# Shaping a minibinder against a plant ubiquitinyl hydrolase

The starting design, a 92-residue minibinder, lays a β-sheet and a helix against ubiquitinyl hydrolase 1 from flowering plants (Mesangiospermae), possibly a single domain of that enzyme.

Target sequence: MLCFLLLQFRALADQIFRNPDYHKHVRKAVVKQLKEFRKHYEGYVPMEYKVYLKKMKRSGEWGDHVTLQAAADRFAAKICLLTSFRDTCLVEIVPRDATPTRELWLSFWCEVHYNSLYAVEDLPTRKTKKKHWLF

Starting design: MKVLAGPFREGDEVFADVFAKDEETGLSAHGLARIKNGKLEIKYHIYLQLSPGEAIFLEEMEDEELIKKARKIARKLEDFLVELALEYAEEQ

Here is the predicted structure of the unmutated complex.
């Protein structure tokens, strides 16, 4: 039930594995990326890097823009993030050193946090009914 | 037209989260519908993304033809948000 509410890692897991319950695996992979490639990220981290890594290992800790970039790098994925903030409507996060092999779609609403988005035809519960999205 | 959707539940509330982009014009729409205590609430914005950190929202648009297209997209977004939220609310 909480898969879309609280944590960036659950939304990432839902997109990557179609199962938000893999969030611990995603968090581990992201922290490993941050540790192994420190030079790539430390300039964007507003605290001592080892403290940041220790903090980010904790279950329930909120992801940030640095963990999104690390996820893109680790999973070779382009992350398309839609926000409710007027100045950042769509943010595209691409892997640093790899061609993306997949595209992840997330949205962030301040009152809801992160949510996964799918093409309408791919919604698991959606019937085959056609909709009025004919523009 | 690119359309993405993410309906979900939180507690006793139902949500529909929808993004649509008209690839011909570049107009984008992002909206959220919420059903709480049997009441449906919708918020959304229609915009043209020029660059990271810069977008023209419907309220700022000056081109009459673009405004007409944006309003048409807005009506379709509202209709779909309502439909999806109600449809998802009927599911167990």
């Amino acid at each position: 039930m909480l898969c879309f509410l609280l944590l960036q890692f659950r939304a990432l897991a839902d997109q990557i594995f179609r199962n938000p319950d893999y969030h611990k695996h995603v968090r581990k992979a992201v922290v490993k990326q941050l540790k192994e490639f420190r030079k790539h990220y430390e300039g964007y981290v507003p605290m001592e890097y080892k403290v940041y890594l220790k903090k980010m290992k904790r279950s329930g800790e909120w992801g940030d823009h640095v963990t999104l970039q690390a996820a893109a790098d680790r999973f070779a994925a382009k992350i398309c993030l839609l926000t409710s903030f007027r100045d950042t409507c769509l943010v595209e996060i691409v892997p640093r050193d790899a061609t993306p092999t997949r595209e992840l779609w997330l949205s962030f609403w301040c009152e809801v946090h992160y949510n996964s988005l799918y093409a309408v035809e791919d919604l698991p519960t959606r019937k085959t009914k056609k909709k009025h999205w004919l523009f | 037209m690119k359309v993405l959707a993410g309906p979900f539940r939180e507690g006793d509330e139902v949500f529909a989260d929808v993004f649509a982009k008209d690839e011909e014009t570049g107009l984008s729409a992002h909206g959220l519908a919420r059903i709480k205590n049997g009441k449906l609430e919708i918020k959304y914005h229609i915009y043209l993304q020029l660059s990271p950190g810069e977008a023209i929202f419907l309220e700022e648009m000056e081109d009459e033809e673009l405004i007409k297209k944006a309003r048409k997209i807005a009506r379709k977004l509202e209709d779909f948000l309502v439909e999806l939220a109600l449809e998802y609310a009927e599911e167990q």

The binder's first strand pairs with the target's Tyr118, its sheet covers target Leu82, Trp105 and Trp109, and its helix reaches target Thr125 and Arg126. All structures and binding effects here come from computation rather than measurement.

## 1. D17P+E87L

Problem: Is predicted binding stronger or weaker with D17P+E87L?

Solution: Weaker, and the mutant cannot be placed reliably. In the starting design, binder Asp17 hydrogen-bonds to target Ser107, Trp109 and Asn115, while helical Glu87 forms a salt bridge with target Arg126. Neither replacement can do that, and proline suits strands poorly. Either mutation could be responsible.

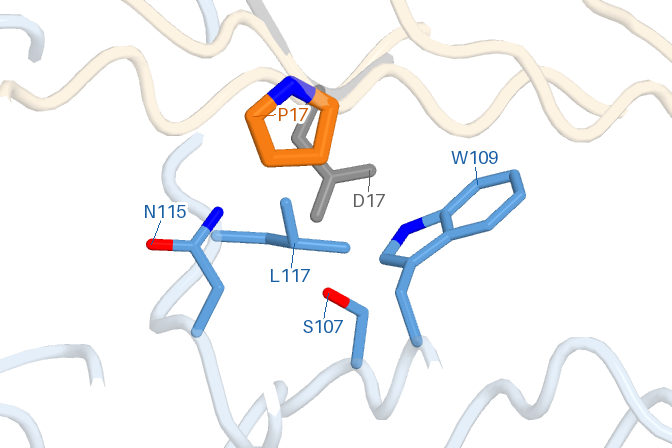
D17P overlaid on the earlier pose, with the old side chain gray, the new one orange, and target Ser107, Trp109, Asn115 and Leu117 blue. The close-ups each come from a single predicted structure, whose polar contacts are dashed; the text counts only contacts that most of the models share.

## 2. A55N+E91L

Problem: Suppose we can only afford mutants predicted to improve binding. Does A55N+E91L qualify?

Solution: It does, and becomes the current lead. In the binder's fifth strand, Asn55 rests against target Cys89, which alanine only grazed. Helical Leu91 keeps glutamate's contact with target Thr125, without the charge. Binder Glu59 also gains a salt bridge to target Arg86. We cannot divide the credit between the mutations.

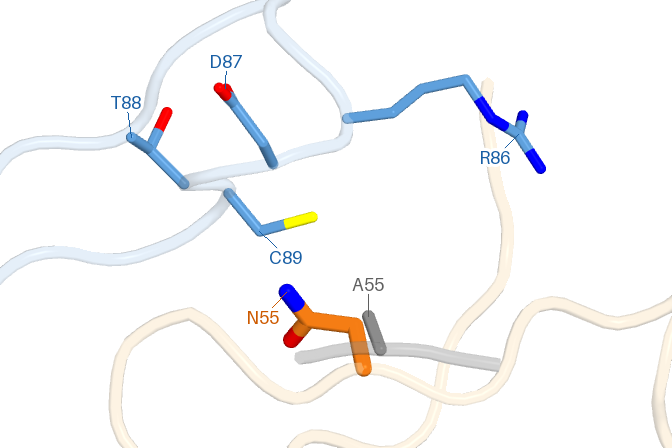
A55N beside target Arg86, Asp87, Thr88 and Cys89.

## 3. G31H

Problem: What should we expect of G31H relative to the current lead?

Solution: Binding is likely to be greatly impaired, and no dependable pose emerges. Binder Gly31, in the third strand, only brushes target Trp109. A histidine ring may need room that this position lacks.

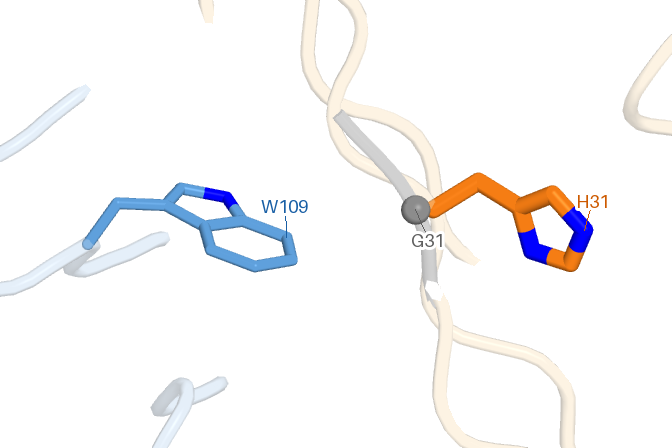
G31H overlaid on the earlier pose near target Trp109.

## 4. G31N

Problem: Is G31N predicted to be deleterious to binding?

Solution: Yes, severely. Like glycine, binder Asn31 hardly meets target Trp109, and the contacts gained elsewhere do not explain the drop. Together with histidine, this suggests that the binder's own fold needs a very small residue here.

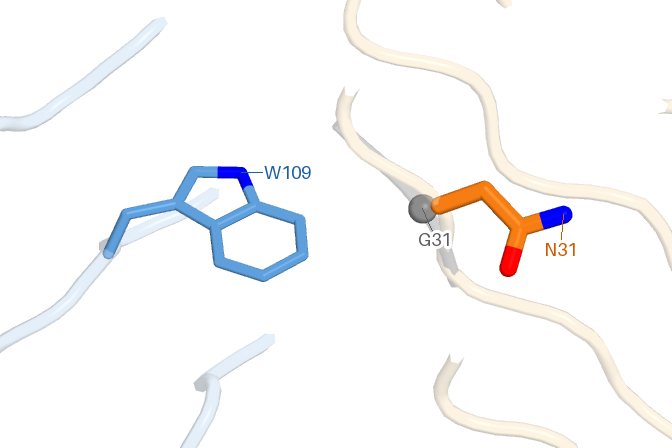
G31N near target Trp109.

## 5. F8I

Problem: Could you tell me whether F8I gains or loses predicted affinity?

Solution: It loses affinity. Phe8, in the binder's first strand, lies against target Val112, His113 and Asn115; isoleucine no longer reaches His113. Binder Pro7 also leaves target Leu123, and Asp17 stops packing against target Trp109. The branched side chain may seat the strand less well.

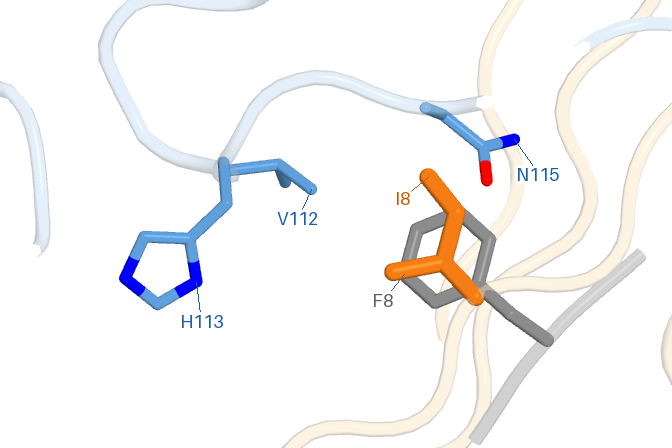
F8I with target Val112, His113 and Asn115.

## 6. F8L+L32V

Problem: A basic question: what does F8L+L32V do to modelled affinity?

Solution: It reduces it. Binder Leu8 keeps target Asn115 but trades Val112 and His113 for Phe4 and Leu5. Val32 still touches target Trp109, as leucine did. Hydrogen bonds from binder Gly6 to target Asn115 and from Asp17 to target Trp109 disappear, which may account for the pair's cost.

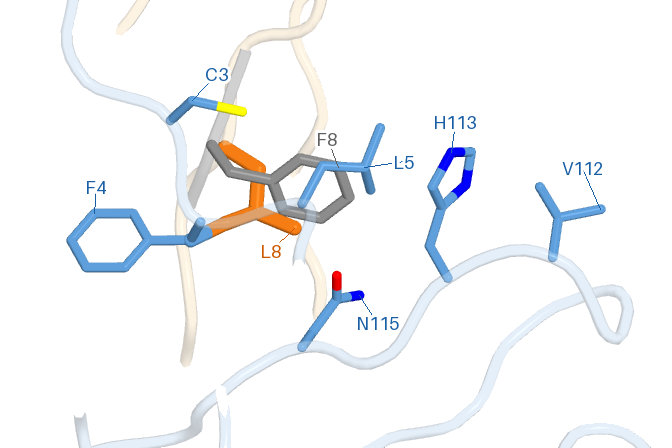
F8L with target Phe4, Leu5, Val112, His113 and Asn115.

## 7. F8A

Problem: Which word fits the predicted binding of F8A, stronger or weaker?

Solution: Stronger, and F8A joins the current lead. Binder Ala8 keeps target Val112 and Asn115, while contacts with His113 lapse. Pro7 replaces Gly6 in making a backbone hydrogen bond to target Asn115, and Leu32 gains target Glu111. Isoleucine touched the same partners as alanine, so small size probably lets the strand settle better.

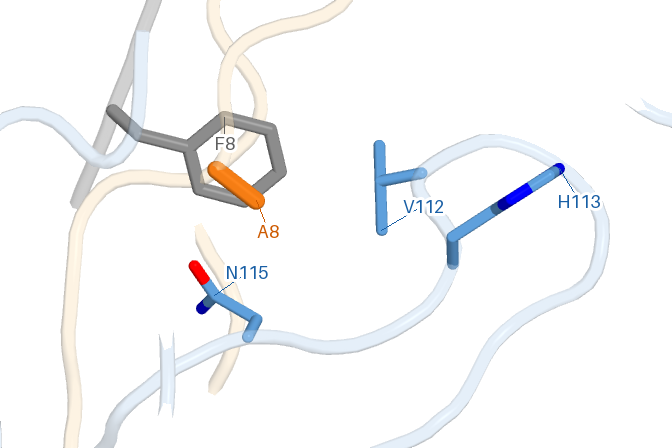
F8A with target Val112, His113 and Asn115.

## 8. K43R

Problem: If only a predicted gain earns a place in our budget, does K43R qualify?

Solution: No; predicted binding goes down. In the binder's fourth strand, arginine preserves lysine's packing against target Trp109 and salt bridge to Glu111. However, binder Pro7 loses its bond to target Asn115, so the bulkier charged group may subtly disturb the fit.

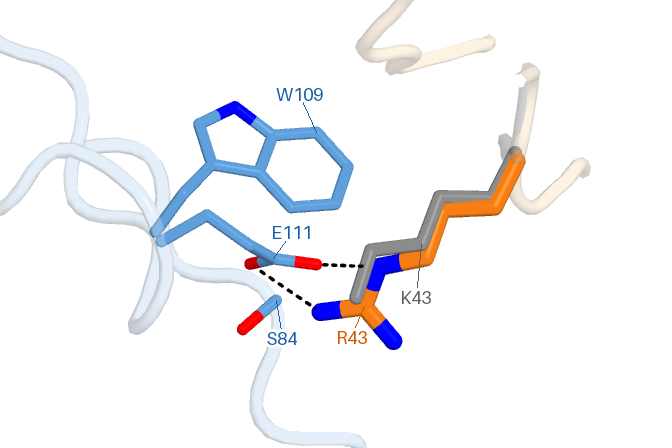
K43R with target Ser84, Trp109 and Glu111.

## 9. N55L

Problem: How is N55L expected to bind relative to the current lead?

Solution: Likely less well. In the current lead, binder Asn55 hydrogen-bonds to the backbone of target Arg86 and touches Cys89. Leucine keeps Cys89 and adds Asp87, but its side chain cannot hydrogen-bond. This loop appears to value the amide over extra packing.

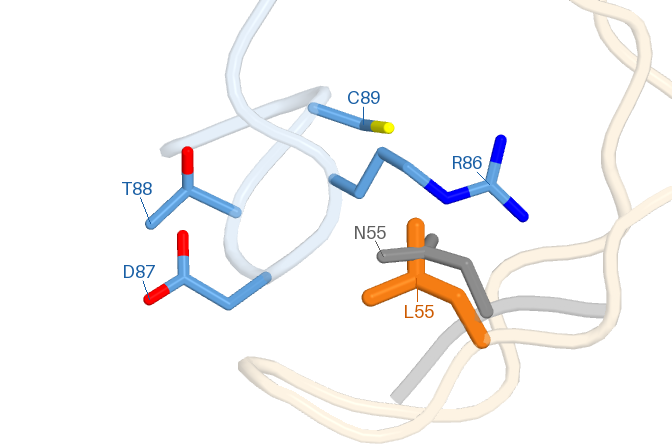
N55L beside target Arg86, Asp87, Thr88 and Cys89.

## 10. L4M+D17W

Problem: Do the predictions mark L4M+D17W as deleterious?

Solution: Yes, strongly, and the pose shifts. Binder Met4 retains leucine's contacts with target Trp105, Leu117 and Tyr118, adding Ala119. Trp17 presses against target Leu82, Thr83, Ser107 and Trp109 but forfeits aspartate's hydrogen bonds. That swap is the likelier cause, though it is not tested alone.

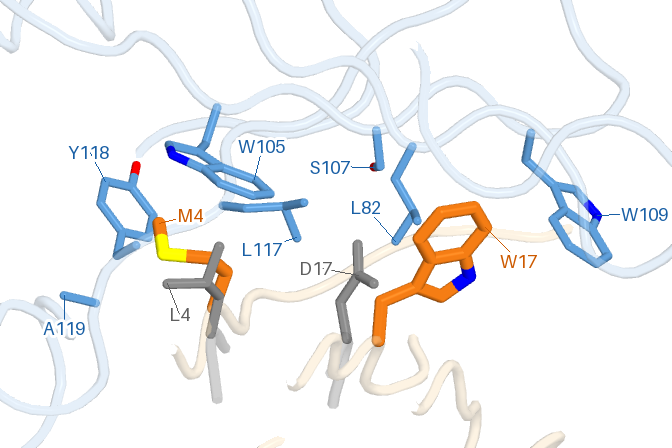
D17W and L4M with target Leu82, Trp105, Ser107, Trp109, Leu117 and Tyr118.

## 11. H30R+Y88L

Problem: Would you say H30R+Y88L gains or loses computed affinity?

Solution: It loses a great deal, and the binder moves. Binder His30, in the third strand, touches target Leu82 and hydrogen-bonds to Ser107 and Trp109. Arginine keeps Leu82 but turns toward Thr83, Phe85 and Thr88. Helical Leu88 meets target Leu2, whereas tyrosine met Thr125. Either change could unseat the binder.

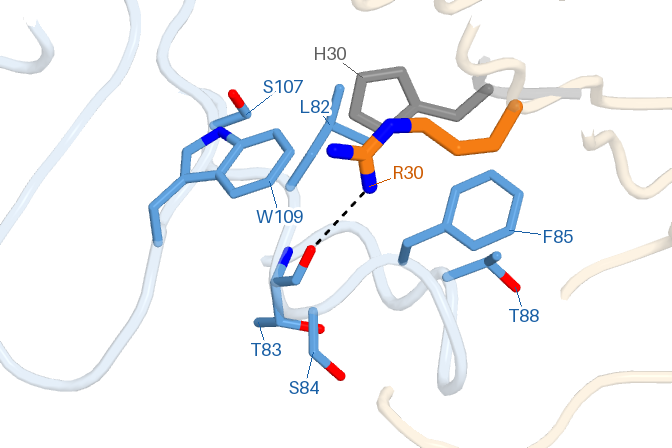
H30R with target Leu82, Thr83, Phe85, Thr88, Ser107 and Trp109.

## 12. R9E

Problem: Simply put, what does R9E do to predicted affinity?

Solution: It reduces it sharply. In the current lead, first-strand Arg9 has no lasting target partner, and glutamate merely skims the target's N-terminus. Yet binder Ala8 loses target Val112 and Asn115, and Leu32 loses target Glu111. Reversing the charge may unsettle the strand indirectly.

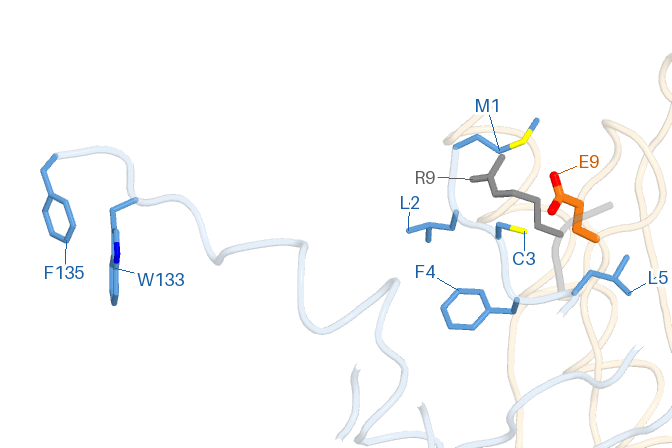
R9E near target Met1, Leu2, Cys3, Phe4 and Leu5.

## 13. V14N+N55E

Problem: Stronger or weaker: what is the prediction for V14N+N55E?

Solution: Much weaker, with no trustworthy placement. Binder Val14 has no regular target contact, but asparagine may destabilize its strand. Glu55 lacks the amide that bonded to target Arg86's backbone and could bring negative charge near target Asp87. Both explanations remain tentative.

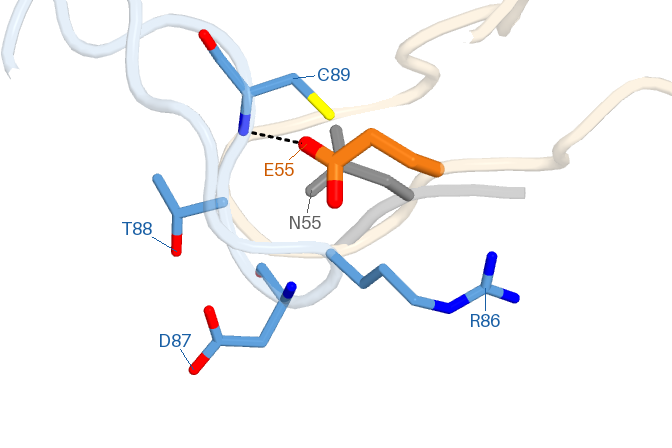
N55E overlaid on the earlier pose beside target Arg86, Asp87, Thr88 and Cys89.

## 14. E83F

Problem: With funds only for predicted improvements, would E83F qualify?

Solution: No; predicted binding is about flat, so the current lead stays. On the binder's helix, Phe83 exchanges a salt bridge to target Arg126 for contact with Trp133. Glu87 also loses target Arg126, and Leu91 loses target Thr125. The aromatic packing may compensate, or these contacts may matter little.

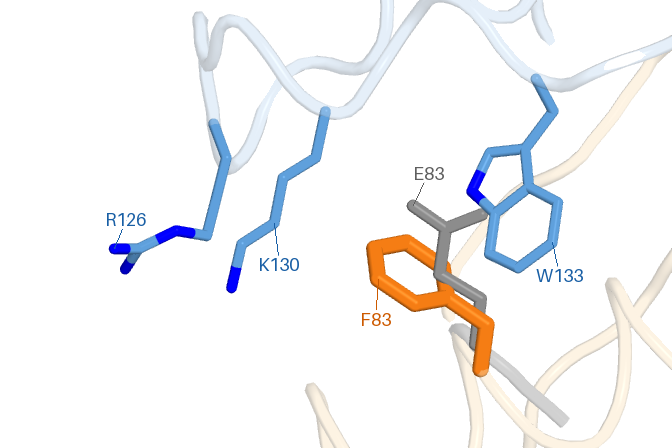
E83F with target Arg126, Lys130 and Trp133.

## 15. E10D

Problem: What binding outcome do we expect from E10D?

Solution: Likely comparable to the current lead, which is retained. Binder Glu10, in the first strand, only grazes target Phe4, Glu111 and Val112. Aspartate keeps the charge and brushes the latter pair, so little changes.

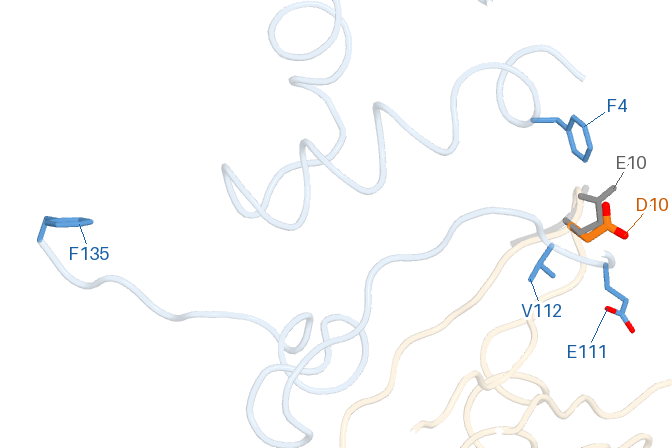
E10D near target Phe4, Glu111 and Val112.

## 16. R9E+H45L

Problem: Is R9E+H45L expected to harm binding?

Solution: Yes, badly. Binder Leu45, in the fourth strand, keeps histidine's contact with target Ser84 and adds Arg86. Glu9 finds no stable partner, and Ala8 again leaves target Val112 and Asn115. R9E alone fares very poorly, so we cannot judge H45L from this mutant.

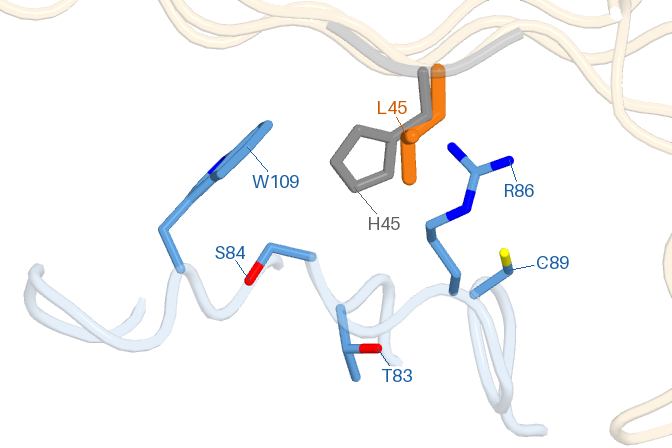
H45L with target Ser84, Arg86 and Trp109.

## 17. H30Y

Problem: Can you tell me whether H30Y gains or loses modelled affinity?

Solution: It loses heavily. Binder Tyr30 touches target Leu82, Thr83 and Ser107, but gives up histidine's hydrogen bonds to Ser107 and Trp109. Binder Leu4 also loses target Leu117. Arginine missed the same bonds, suggesting that histidine's compact, polar ring is what fits.

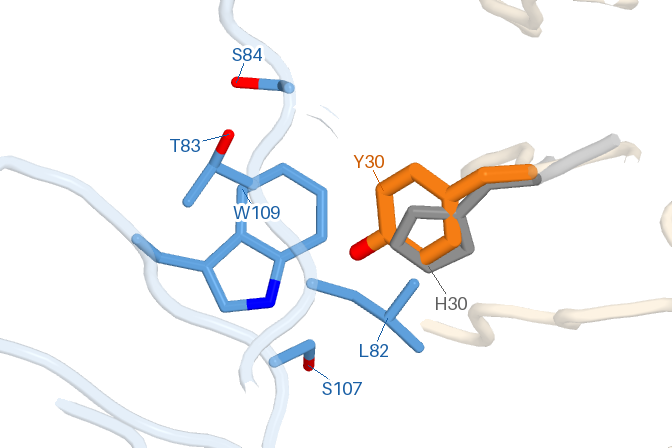
H30Y with target Leu82, Thr83, Ser107 and Trp109.

## 18. A5I

Problem: What does A5I do to expected affinity?

Solution: It reduces it greatly. Binder Ile5 keeps alanine's backbone pairing with target Tyr118 and contact with Leu123, and adds Val120. Further along, Pro7 loses its bond to target Asn115, and Ala8 leaves target Val112 and Asn115. The added bulk may lever the strand away.

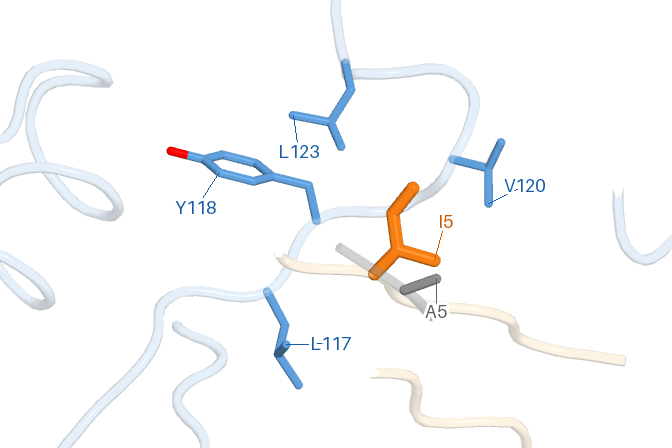
A5I with target Leu117, Tyr118, Val120 and Leu123.

## 19. G6A+P7N

Problem: Does G6A+P7N make predicted binding stronger or weaker?

Solution: Far weaker. Binder Ala6, like glycine, only skims the target around Ser116. Asn7 hydrogen-bonds to target Thr125, while proline's backbone bond to Asn115 vanishes. Binder Ala5 and Ala8 lose packing too. Glycine and proline may set the strand's shape, though their roles are not separated.

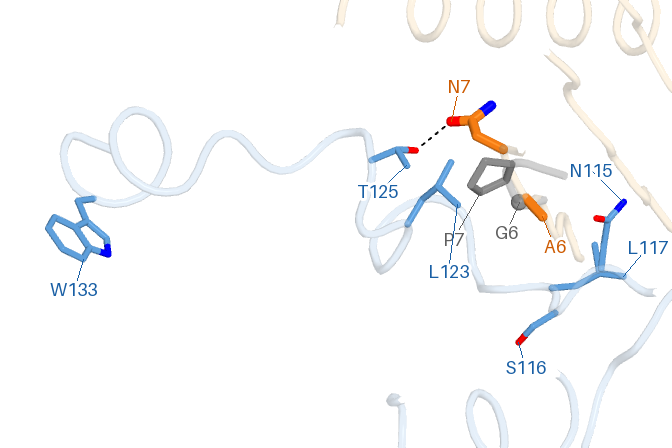
G6A and P7N with target Asn115, Ser116, Leu117, Leu123 and Thr125.

## What this target wants

The best design carries F8A+A55N+E91L. It has a confidently modelled interface and far better predicted binding than the start.

Final design: MKVLAGPAREGDEVFADVFAKDEETGLSAHGLARIKNGKLEIKYHIYLQLSPGENIFLEEMEDEELIKKARKIARKLEDFLVELALEYAELQ

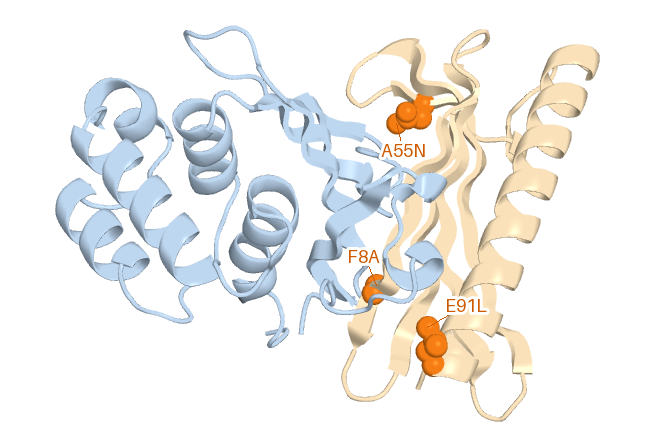
The final complex, with the target pale blue, the binder pale orange and the side chains that differ from the start as orange spheres.

The predictions favor a first strand that lies close to the target: Leu4 against target Trp105 and Leu117, Ala5 paired with target Tyr118, Gly6 and Pro7 preserved, and a small Ala8 against target Val112 and Asn115. Many of the largest predicted losses detach Ala8.

Around target Ser107 and Trp109, they favor compact hydrogen-bonding side chains, binder Asp17 and His30, with Lys43 bridging to target Glu111. At the target's Arg86 loop, they favor the amide of binder Asn55, with acidic Glu59 and Glu60 nearby. The helix appears more tolerant, at least at position 83, and Leu91 is supported only alongside Asn55.

The predictions argue against extra bulk at binder positions 5, 8 and 31, glutamate at 9, and trading well-placed hydrogen bonds for more packing.